# Interface substitutions in a nanobody against the glucosidase 2 beta MRH domain

A tryptophan set in a loop is the most distinctive residue of the site examined here, on the MRH domain of human glucosidase 2 subunit beta. It shares the site with glutamates and arginines, so a binder meets charges of both signs.

Target sequence: SQCYELTTNEYVYRLCPFKLVSQKPKLGGSPTSLGTWGSWIGPDHDKFSAMKYEQGTGCWQGPNRSTTVRLLCGKETMVTSTTEPSRCEYLMELMTPAACPE

Starting nanobody (VHH) sequence: EVQLVESGGGLVQPGGSLRLSCAASGFTFSYYVMSWVRQAPGKGLEWIGRIYTGGDTEYNPSLESLVTISRDNSKNTLYLQMNSLRAEDTATYYCAHDIDPGSGIGLLGLAYWGQGTTVTVSS

This is the structural model for those sequences.
């Protein structure tokens, strides 16, 4: 139910856990879906370390938008970065106490 | 403030090579997709290519045999390597932030343009 936002120069990125990831132009306009909840994709020994959101808005000359969300240890829950490593494939980092070793 | 400063231009002989640099400041460079664009004298702007935050590249098909784009996120620097240069590659070369490559709006999606560096290919 709670969503987390990161504001950059151009976009406000929004993560609503287990629902969707979106980007909204900072200067106005409709949000673009960067993916809807798909699955946990962490490695076998740490399966809950990464979330995959997929089937987002269609992409000119690329796959439908998708986002991998990496969970990192932090004192509070917050989105700390969103990048685009390849066309319409996004990488978001979410810090959270839930990702900390005890 | 966001700044992009191109350098490395100059006179080069046909068949020669040149590496241009784009120094970035005022933002977290590693978070941004970047593009190179050029403008030959008396001509319009021509998109050269882009590089994503993970290092993937895409090129204008008419130029892809000529150019290689790379980045060094630790130095906040974008590079354009040009090889086998021809007189028609004489132009001012610009770097810019590529806001939304997946939108398909071309050059309209570029921001924070540098002032450019001039390459002259001549005997």
């Amino acid at each position: 139910s709670q969503c987390y936002e990161l504001t950059t120069n151009e976009y406000v990125y929004r993560l609503c856990p287990f629902k969707l990831v979106s980007q909204k132009p900072k200067l106005g306009g409709s949000p673009t879906s960067l993916g809807t909840w798909g699955s946990w994709i962490g490695p076998d020994h740490d399966k809950f370390s990464a979330m995959k959101y997929e089937q987002g808005t269609g992409c000119w000359q690329g796959p439908n938008r998708s986002t991998t969300v990496r969970l990192l240890c932090g004192k509070e829950t917050m989105v700390t970065s969103t990048t685009e490593p390849s066309r319409c494939e996004y990488l978001m980092e979410l810090m959270t106490p839930a990702a900390c070793p005890e | 403030e966001v700044q992009l400063v191109e350098s490395g231009g100059g006179l080069v002989q046909p068949g020669g090579s040149l590496r241009l640099s784009c120094a970035a400041s005022g933002f977290t460079f590693s978070y941004y997709v970047m593009s190179w664009v050029r403008q030959a004298p008396g001509k319009g702007l021509e998109w050269i290519g882009r590089i994503y935050t993970g290092g993937d590249t895409e090129y204008n098909p008419s130029l892809e045999s000529l150019v290689t784009i790379s980045r060094d996120n630790s130095k906040n620097t974008l590079y354009l390597q040009m090889n086998s240069l021809r007189a028609e590659d004489t132009a001012t070369y610009y770097c810019a932030h590529d806001i939304d490559p997946g939108s398909g709006i071309g050059l309209l999606g570029l921001a924070y343009w540098g002032q450019g560096t001039t390459v002259t290919v001549s005997s």

All structures and outcomes below were computed from models of the interface, and none was measured. Numbering runs sequentially along each chain rather than by an antibody scheme. Each variant was made from, and compared with, the current lead, meaning the best binder up to that point.

At the outset, the binder's CDR2 lay along target residues T83 to R87. CDR1 met the target's N9, S81 and T83, while CDR3 reached its E10, Y11, R65, R87 and the tryptophan, W60.

## 1. G102Y

G102Y replaced a CDR3 glycine whose backbone hydrogen-bonded to that of target W60. The prediction was that this binder should bind far less avidly than the starting design. The variant could not be placed reliably on the target and was dropped. Glycine may allow a close approach or a loop shape that tyrosine cannot.

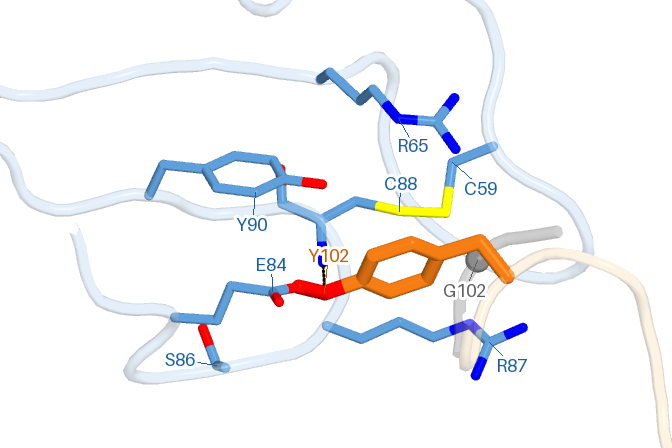
G102Y, with the old residue in gray, the new one in orange and target residues, including C59, R65 and R87, in blue. In every panel, a dashed line is a polar contact in that particular model; the description keeps to bonds found in a majority of the models.

## 2. Y52R, T53R and G102M

This variant combined Y52R and T53R in CDR2 with G102M. Y52 had rested against target E84 to R87, T53 had contacted target T83 and E84 and hydrogen-bonded to the E84 backbone, and G102 had bonded to target W60. With these substitutions, the binder was expected to bind much less tightly.

No dependable binding mode emerged, and the starting design stayed. Added positive charge near target R87 or bulk at binder position 102 could have contributed, but the effects were not separable.

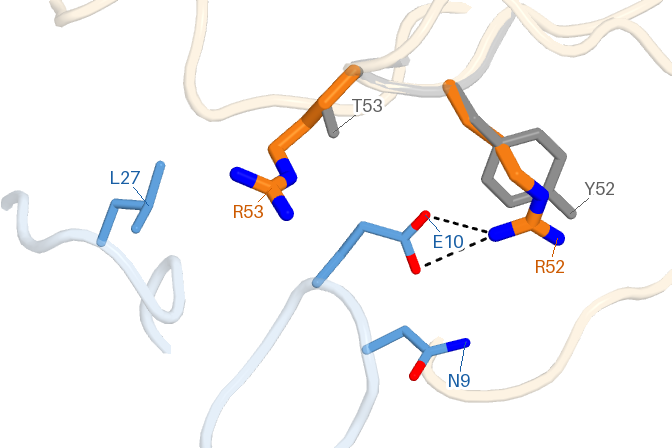
T53R and Y52R, with the old binder laid onto the new pose, and target N9, E10 and L27.

## 3. E58D, I99R and D100L

E58D in CDR2 was joined by I99R and D100L in CDR3. E58 and D100 had formed salt bridges with target R87 and R65, respectively, and I99 had lain against target E10 and Y11. Modelling suggested that the set might render the binder far less potent at binding than the current lead.

The new geometry was uncertain, and the variant was discarded. Removing the acid facing target R65 was one plausible cause.

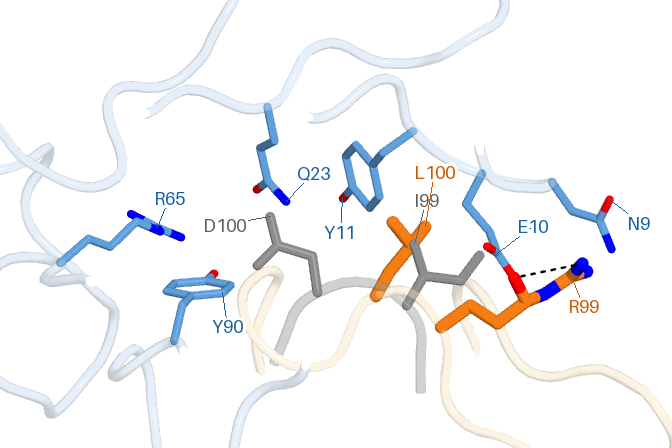
I99R and D100L among target residues including E10, Y11 and R65.

## 4. Y52F, H97R and P101E

Y52F, H97R and P101E altered the ring lying along target E84 to R87, a CDR3 histidine against target E10, and a CDR3 proline whose backbone bonded to target R87. In this binder, they were predicted to reduce binding sharply.

The model settled on no trustworthy arrangement, so the starting design remained. Exchanging proline for glutamate may have loosened CDR3, although no single substitution could be blamed.

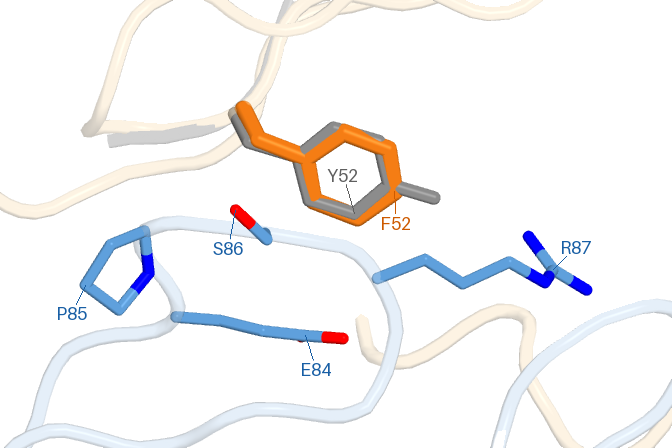
Y52F beside target E84, P85, S86 and R87.

## 5. G55N, I99R and Y112Q

This variant carried G55N, I99R and Y112Q. G55 in CDR2 had only grazed target P85, while in CDR3 I99 had contacted target E10 and Y11, and Y112 had hydrogen-bonded to E10. In the models, the combination appeared slightly beneficial to binding, and it became the current lead.

R99 preserved the packing and added a backbone hydrogen bond with target Y11. N55 remained peripheral, Q112 scarcely reached target E10, and binder Y32 moved its hydrogen bond to the backbone of target N9. A positive charge near E10 may have helped, but the gain belonged to the set as a whole.

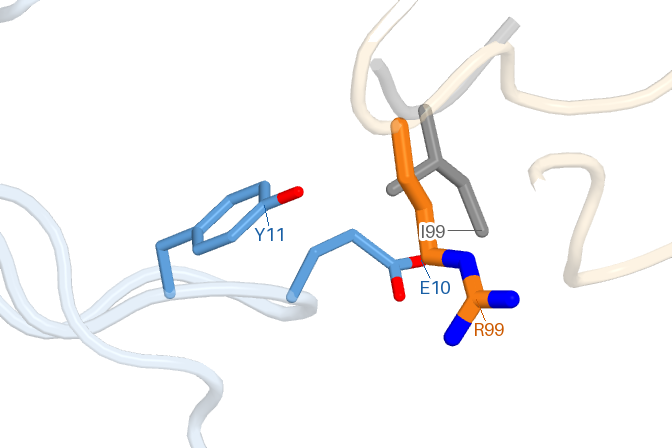
I99R with target E10 and Y11.

## 6. N55G

N55G restored glycine where asparagine had made marginal contact with target P85. By the calculation, this binder should bind a little less avidly than the current lead, so N55 was kept.

Glycine was similarly marginal, and binder Y32 lost its bond to the backbone of target N9. Local contacts did not explain the difference, though glycine may have made CDR2 more flexible.

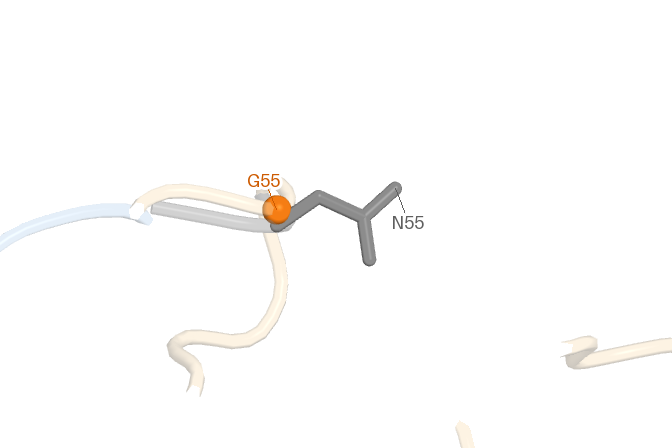
N55G, with no target residue near enough to be drawn.

## 7. G102Y

G102Y was now made in the current lead, again replacing the glycine bonded to the backbone of target W60. With it, the binder was expected to bind far less tightly.

Once more no credible complex formed, and glycine stayed. The same result in both backgrounds suggested a constraint in the loop itself.

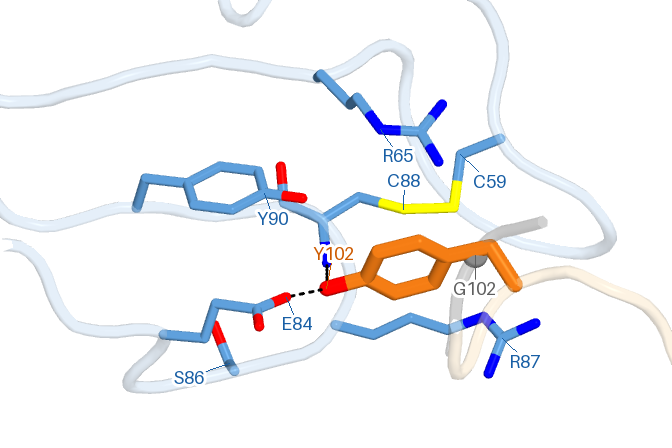
G102Y with target residues including C59, R65, R87 and Y90.

## 8. E58D

E58D shortened the CDR2 acid that paired with target R87. The prediction indicated that it might render the binder slightly less potent at binding than the current lead, and it was not adopted.

D58 maintained the salt bridge, but target R87 gained a hydrogen bond with binder Y52 and lost its bond to the backbone of binder P101. The shorter acid perhaps drew the arginine away from CDR3.

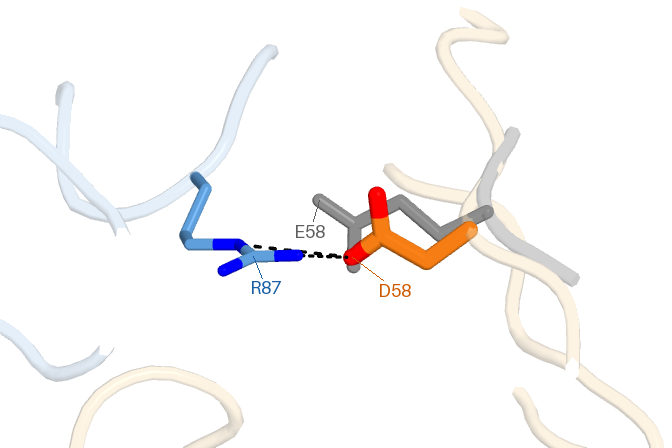
E58D with target R87.

## 9. H97Y

H97Y replaced a CDR3 histidine that, in the current lead, only brushed target N9 and E10. In this binder, the substitution was predicted to boost binding, and it was carried forward.

Y97 hydrogen-bonded to both target residues and packed against E10. Meanwhile, binder Y31 left target T83 for contact with T8 and a bond to the T80 backbone. Tyrosine's longer reach probably brought a hydroxyl to polar groups that histidine had hardly engaged.

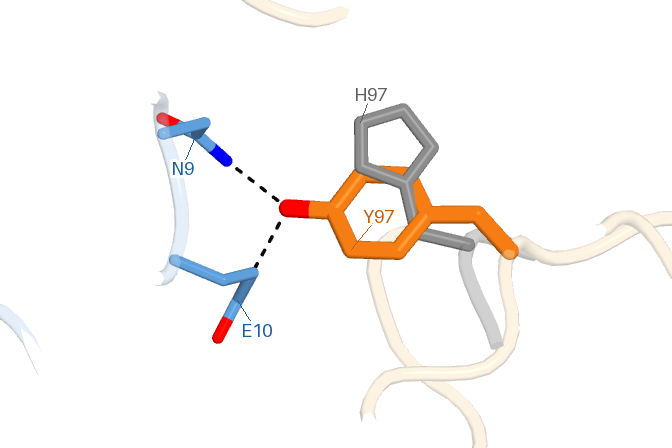
H97Y beside target N9 and E10.

## 10. Y31N

Y31N removed a CDR1 ring that lay against target L6, T8 and S81 and bonded to the backbone of T80. Computationally, it appeared slightly beneficial to binding, and the variant became the current lead.

N31 settled against target T83. Its neighbour Y32 gained packing and further hydrogen bonding with target N9, while binder Y97 gave up its bond to N9. The smaller residue may have let CDR1 seat Y32 more closely.

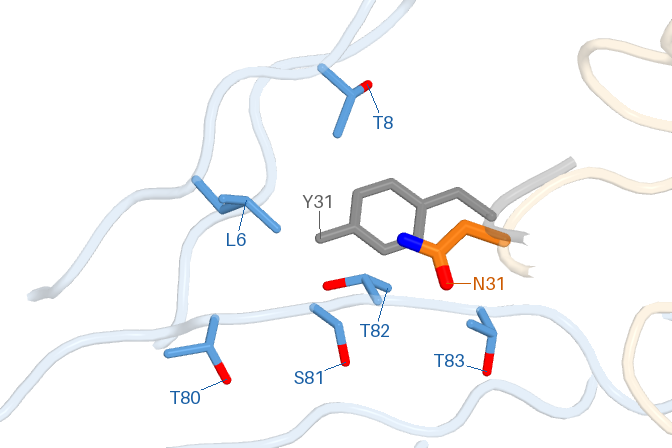
Y31N with target L6, T8 and T80 to T83.

## 11. D100L

D100L exchanged the CDR3 aspartate paired with target R65 for a hydrophobic residue of similar shape. According to the model, this binder should bind much less avidly than the current lead.

Its position on the target was unresolved, and D100 was retained. Leucine cannot offset an arginine's charge, so the lost salt bridge was the likely cause, and it may also have accounted for variant 3.

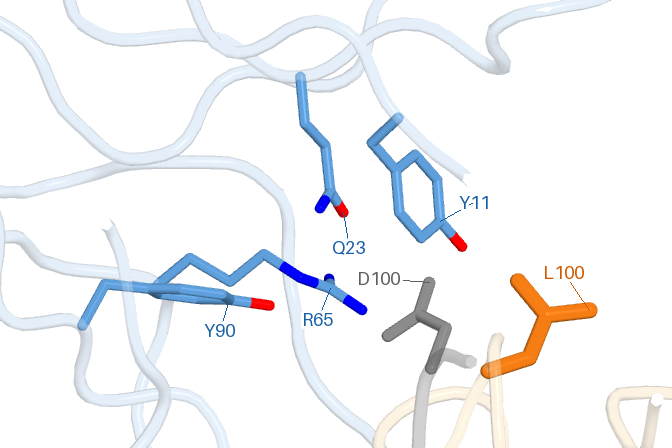
D100L with target Y11, Q23, R65 and Y90.

## 12. N31R, E58D and Y97R

N31R, E58D and Y97R were made together. N31 had contacted target T83, E58 had paired with target R87, and Y97 had both packed against and bonded to target E10. With these substitutions, the binder was expected to bind far less tightly, and they were set aside.

R31 and D58 kept their predecessors' contacts, and R97 formed a salt bridge with target E10. Binder D56 and D100 gained bonds to target S86 and Y11, respectively, but binder Y32 lost its hold on target N9. That loss, with the removal of the Y97 ring, may have outweighed the new charge pair.

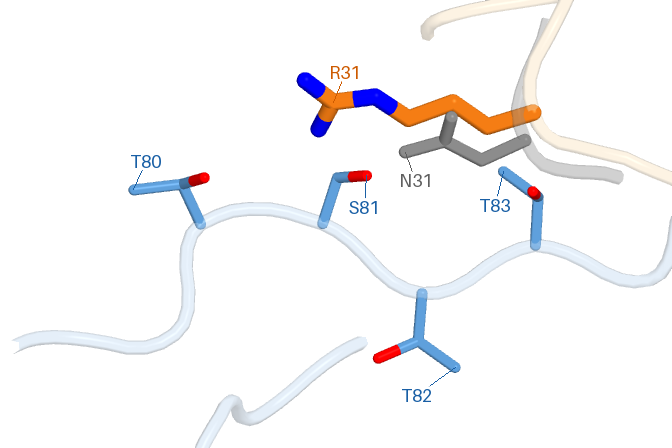
N31R alongside target T80 to T83.

## 13. R99N

R99N replaced the CDR3 arginine that lay against target E10 and made a backbone hydrogen bond with target Y11. Modelling suggested that it might render the binder much less potent at binding than the current lead, so R99 stayed.

N99 still contacted target E10 and now hydrogen-bonded to it, but the bond with Y11 was gone. A short, neutral amide was apparently a poor substitute for a long cation beside this glutamate.

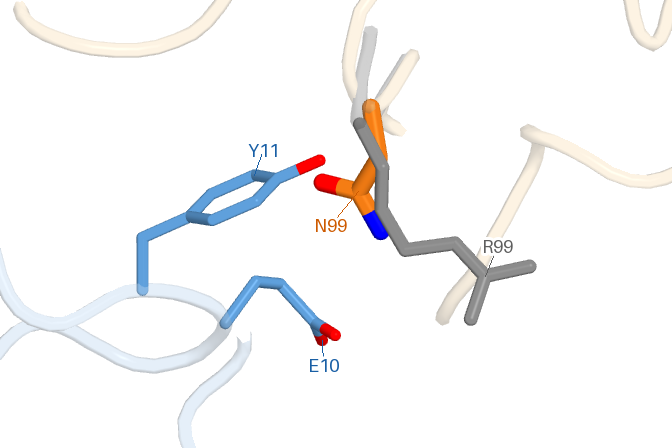
R99N with target E10 and Y11.

## 14. Y52R

Y52R, this time alone, replaced the CDR2 ring spanning target E84, P85, S86 and R87. In this binder, it was computed to reduce binding severely.

No reliable placement was found, and tyrosine was kept. Arginine probably lacked the broad, rigid face that suits this loop, and it would have added positive charge where binder R50 and target R87 already lay close.

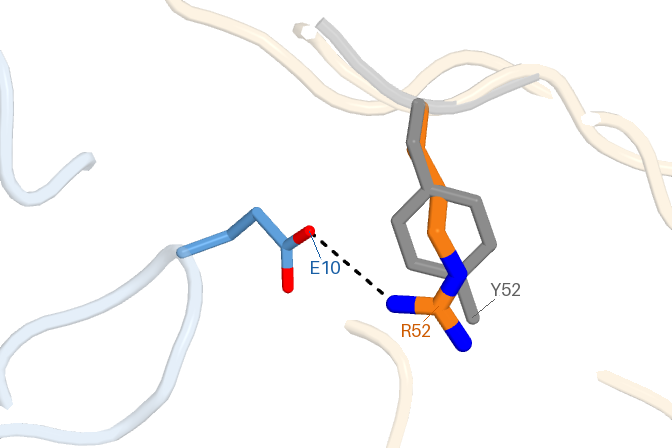
Y52R and target E10, with the old binder laid onto the new pose.

## 15. N55M

N55M put methionine at the CDR2 position that skimmed target P85. In the prediction, it appeared essentially inconsequential for binding, and the current lead was unchanged.

M55 hardly reached the target either, although binder R99 gained a salt bridge with target E10. The similar showing of such different side chains suggested that this position had little chemical preference.

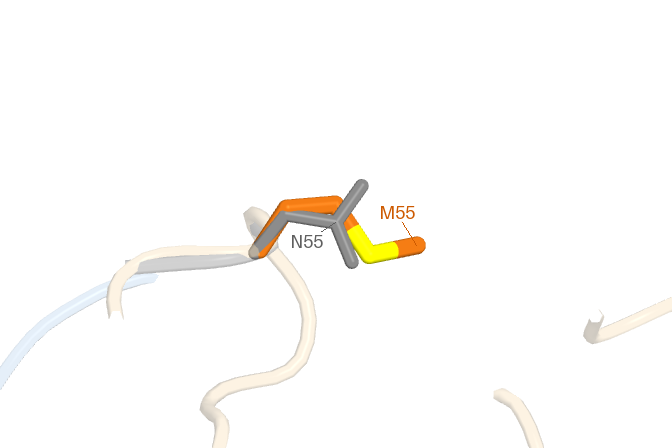
N55M, with no target residue close enough to be shown.

## 16. N31D, Y52F and R99P

N31D, Y52F and R99P changed a residue in each CDR. N31 had touched target T83, Y52 had covered target E84 to R87, and R99 had engaged target E10 and Y11. The prediction was that this binder should bind less avidly than the current lead, and it was not kept.

D31 and F52 preserved the earlier packing, while P99 stayed against target E10 without the bond to Y11. Binder D100 gained packing and a hydrogen bond with target Y11, and binder D56 bonded to target S86. Losing arginine may have been the main cost, perhaps softened by these contacts, but no substitution was isolated.

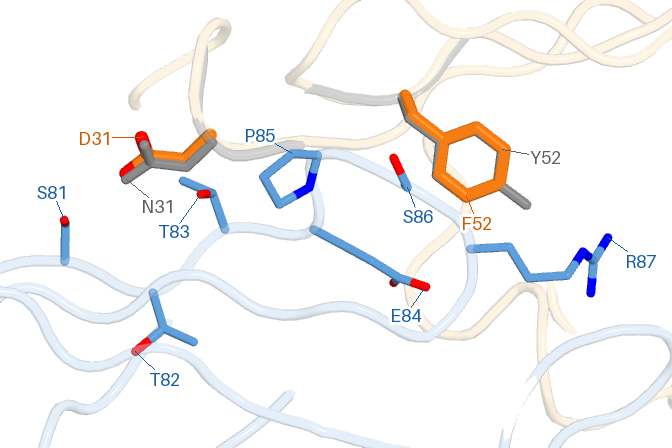
Y52F and N31D along target S81 to R87.

## 17. R99H

R99H placed histidine where arginine had rested on target E10 and made a backbone bond with target Y11. With it, the binder was expected to bind much less tightly, and arginine was retained.

H99 kept these contacts and added packing and a hydrogen bond with target Y11, to which binder D100 also bonded. However, binder Y32 lost its packing on target N9 and its bond to that residue's backbone. Histidine is mostly neutral, so, as with asparagine and proline, the missing charge near target E10 offered a plausible explanation.

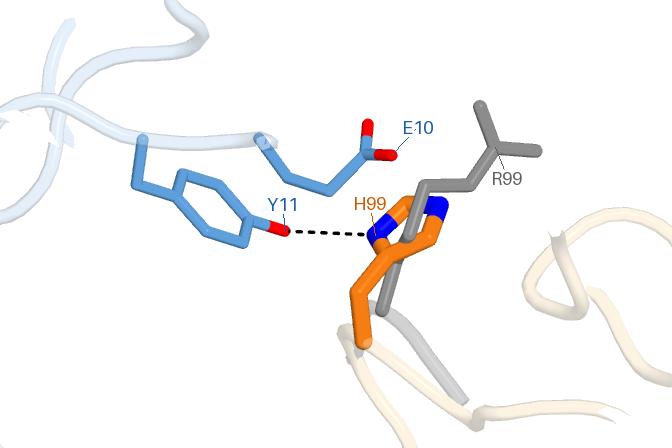
R99H beside target E10 and Y11.

## The resulting design and the preferences of the site

The best design was variant 10, which carried Y31N, G55N, H97Y, I99R and Y112Q and was predicted to bind far better than the starting nanobody.

Final sequence: EVQLVESGGGLVQPGGSLRLSCAASGFTFSNYVMSWVRQAPGKGLEWIGRIYTGNDTEYNPSLESLVTISRDNSKNTLYLQMNSLRAEDTATYYCAYDRDPGSGIGLLGLAQWGQGTTVTVSS

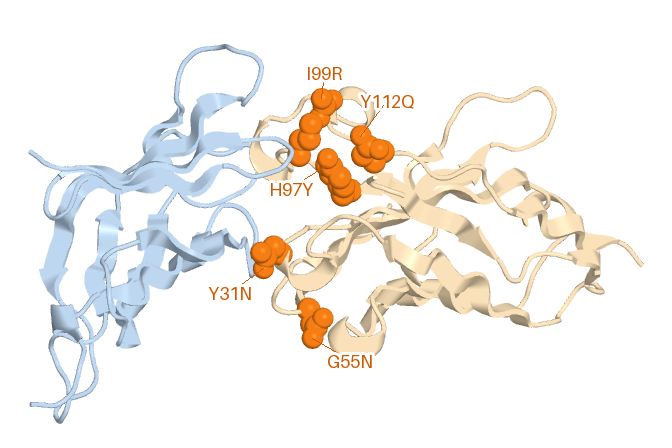
The whole final complex, with the target in pale blue, the binder in pale orange and side chains that differ from the start as orange spheres.

Along target T83 to R87, the predictions favored an aromatic ring at binder position 52, next to the backbone bonds made by T53 and G54. They favored acids opposite the target's arginines: D100 facing R65, and E58, narrowly preferred to aspartate, facing R87. At the backbone of target W60, they favored glycine at binder position 102.

Around target N9 to Y11, the preferred binder residues were tyrosine at 97 and arginine at 99, with Y32 held against N9. A compact asparagine had a slight edge over tyrosine at 31, and peripheral position 55 accepted asparagine or methionine. The models argued against bulk at 102, arginine at 52, a hydrophobic residue at 100 and neutral replacements for R99, even ones that brought new hydrogen bonds.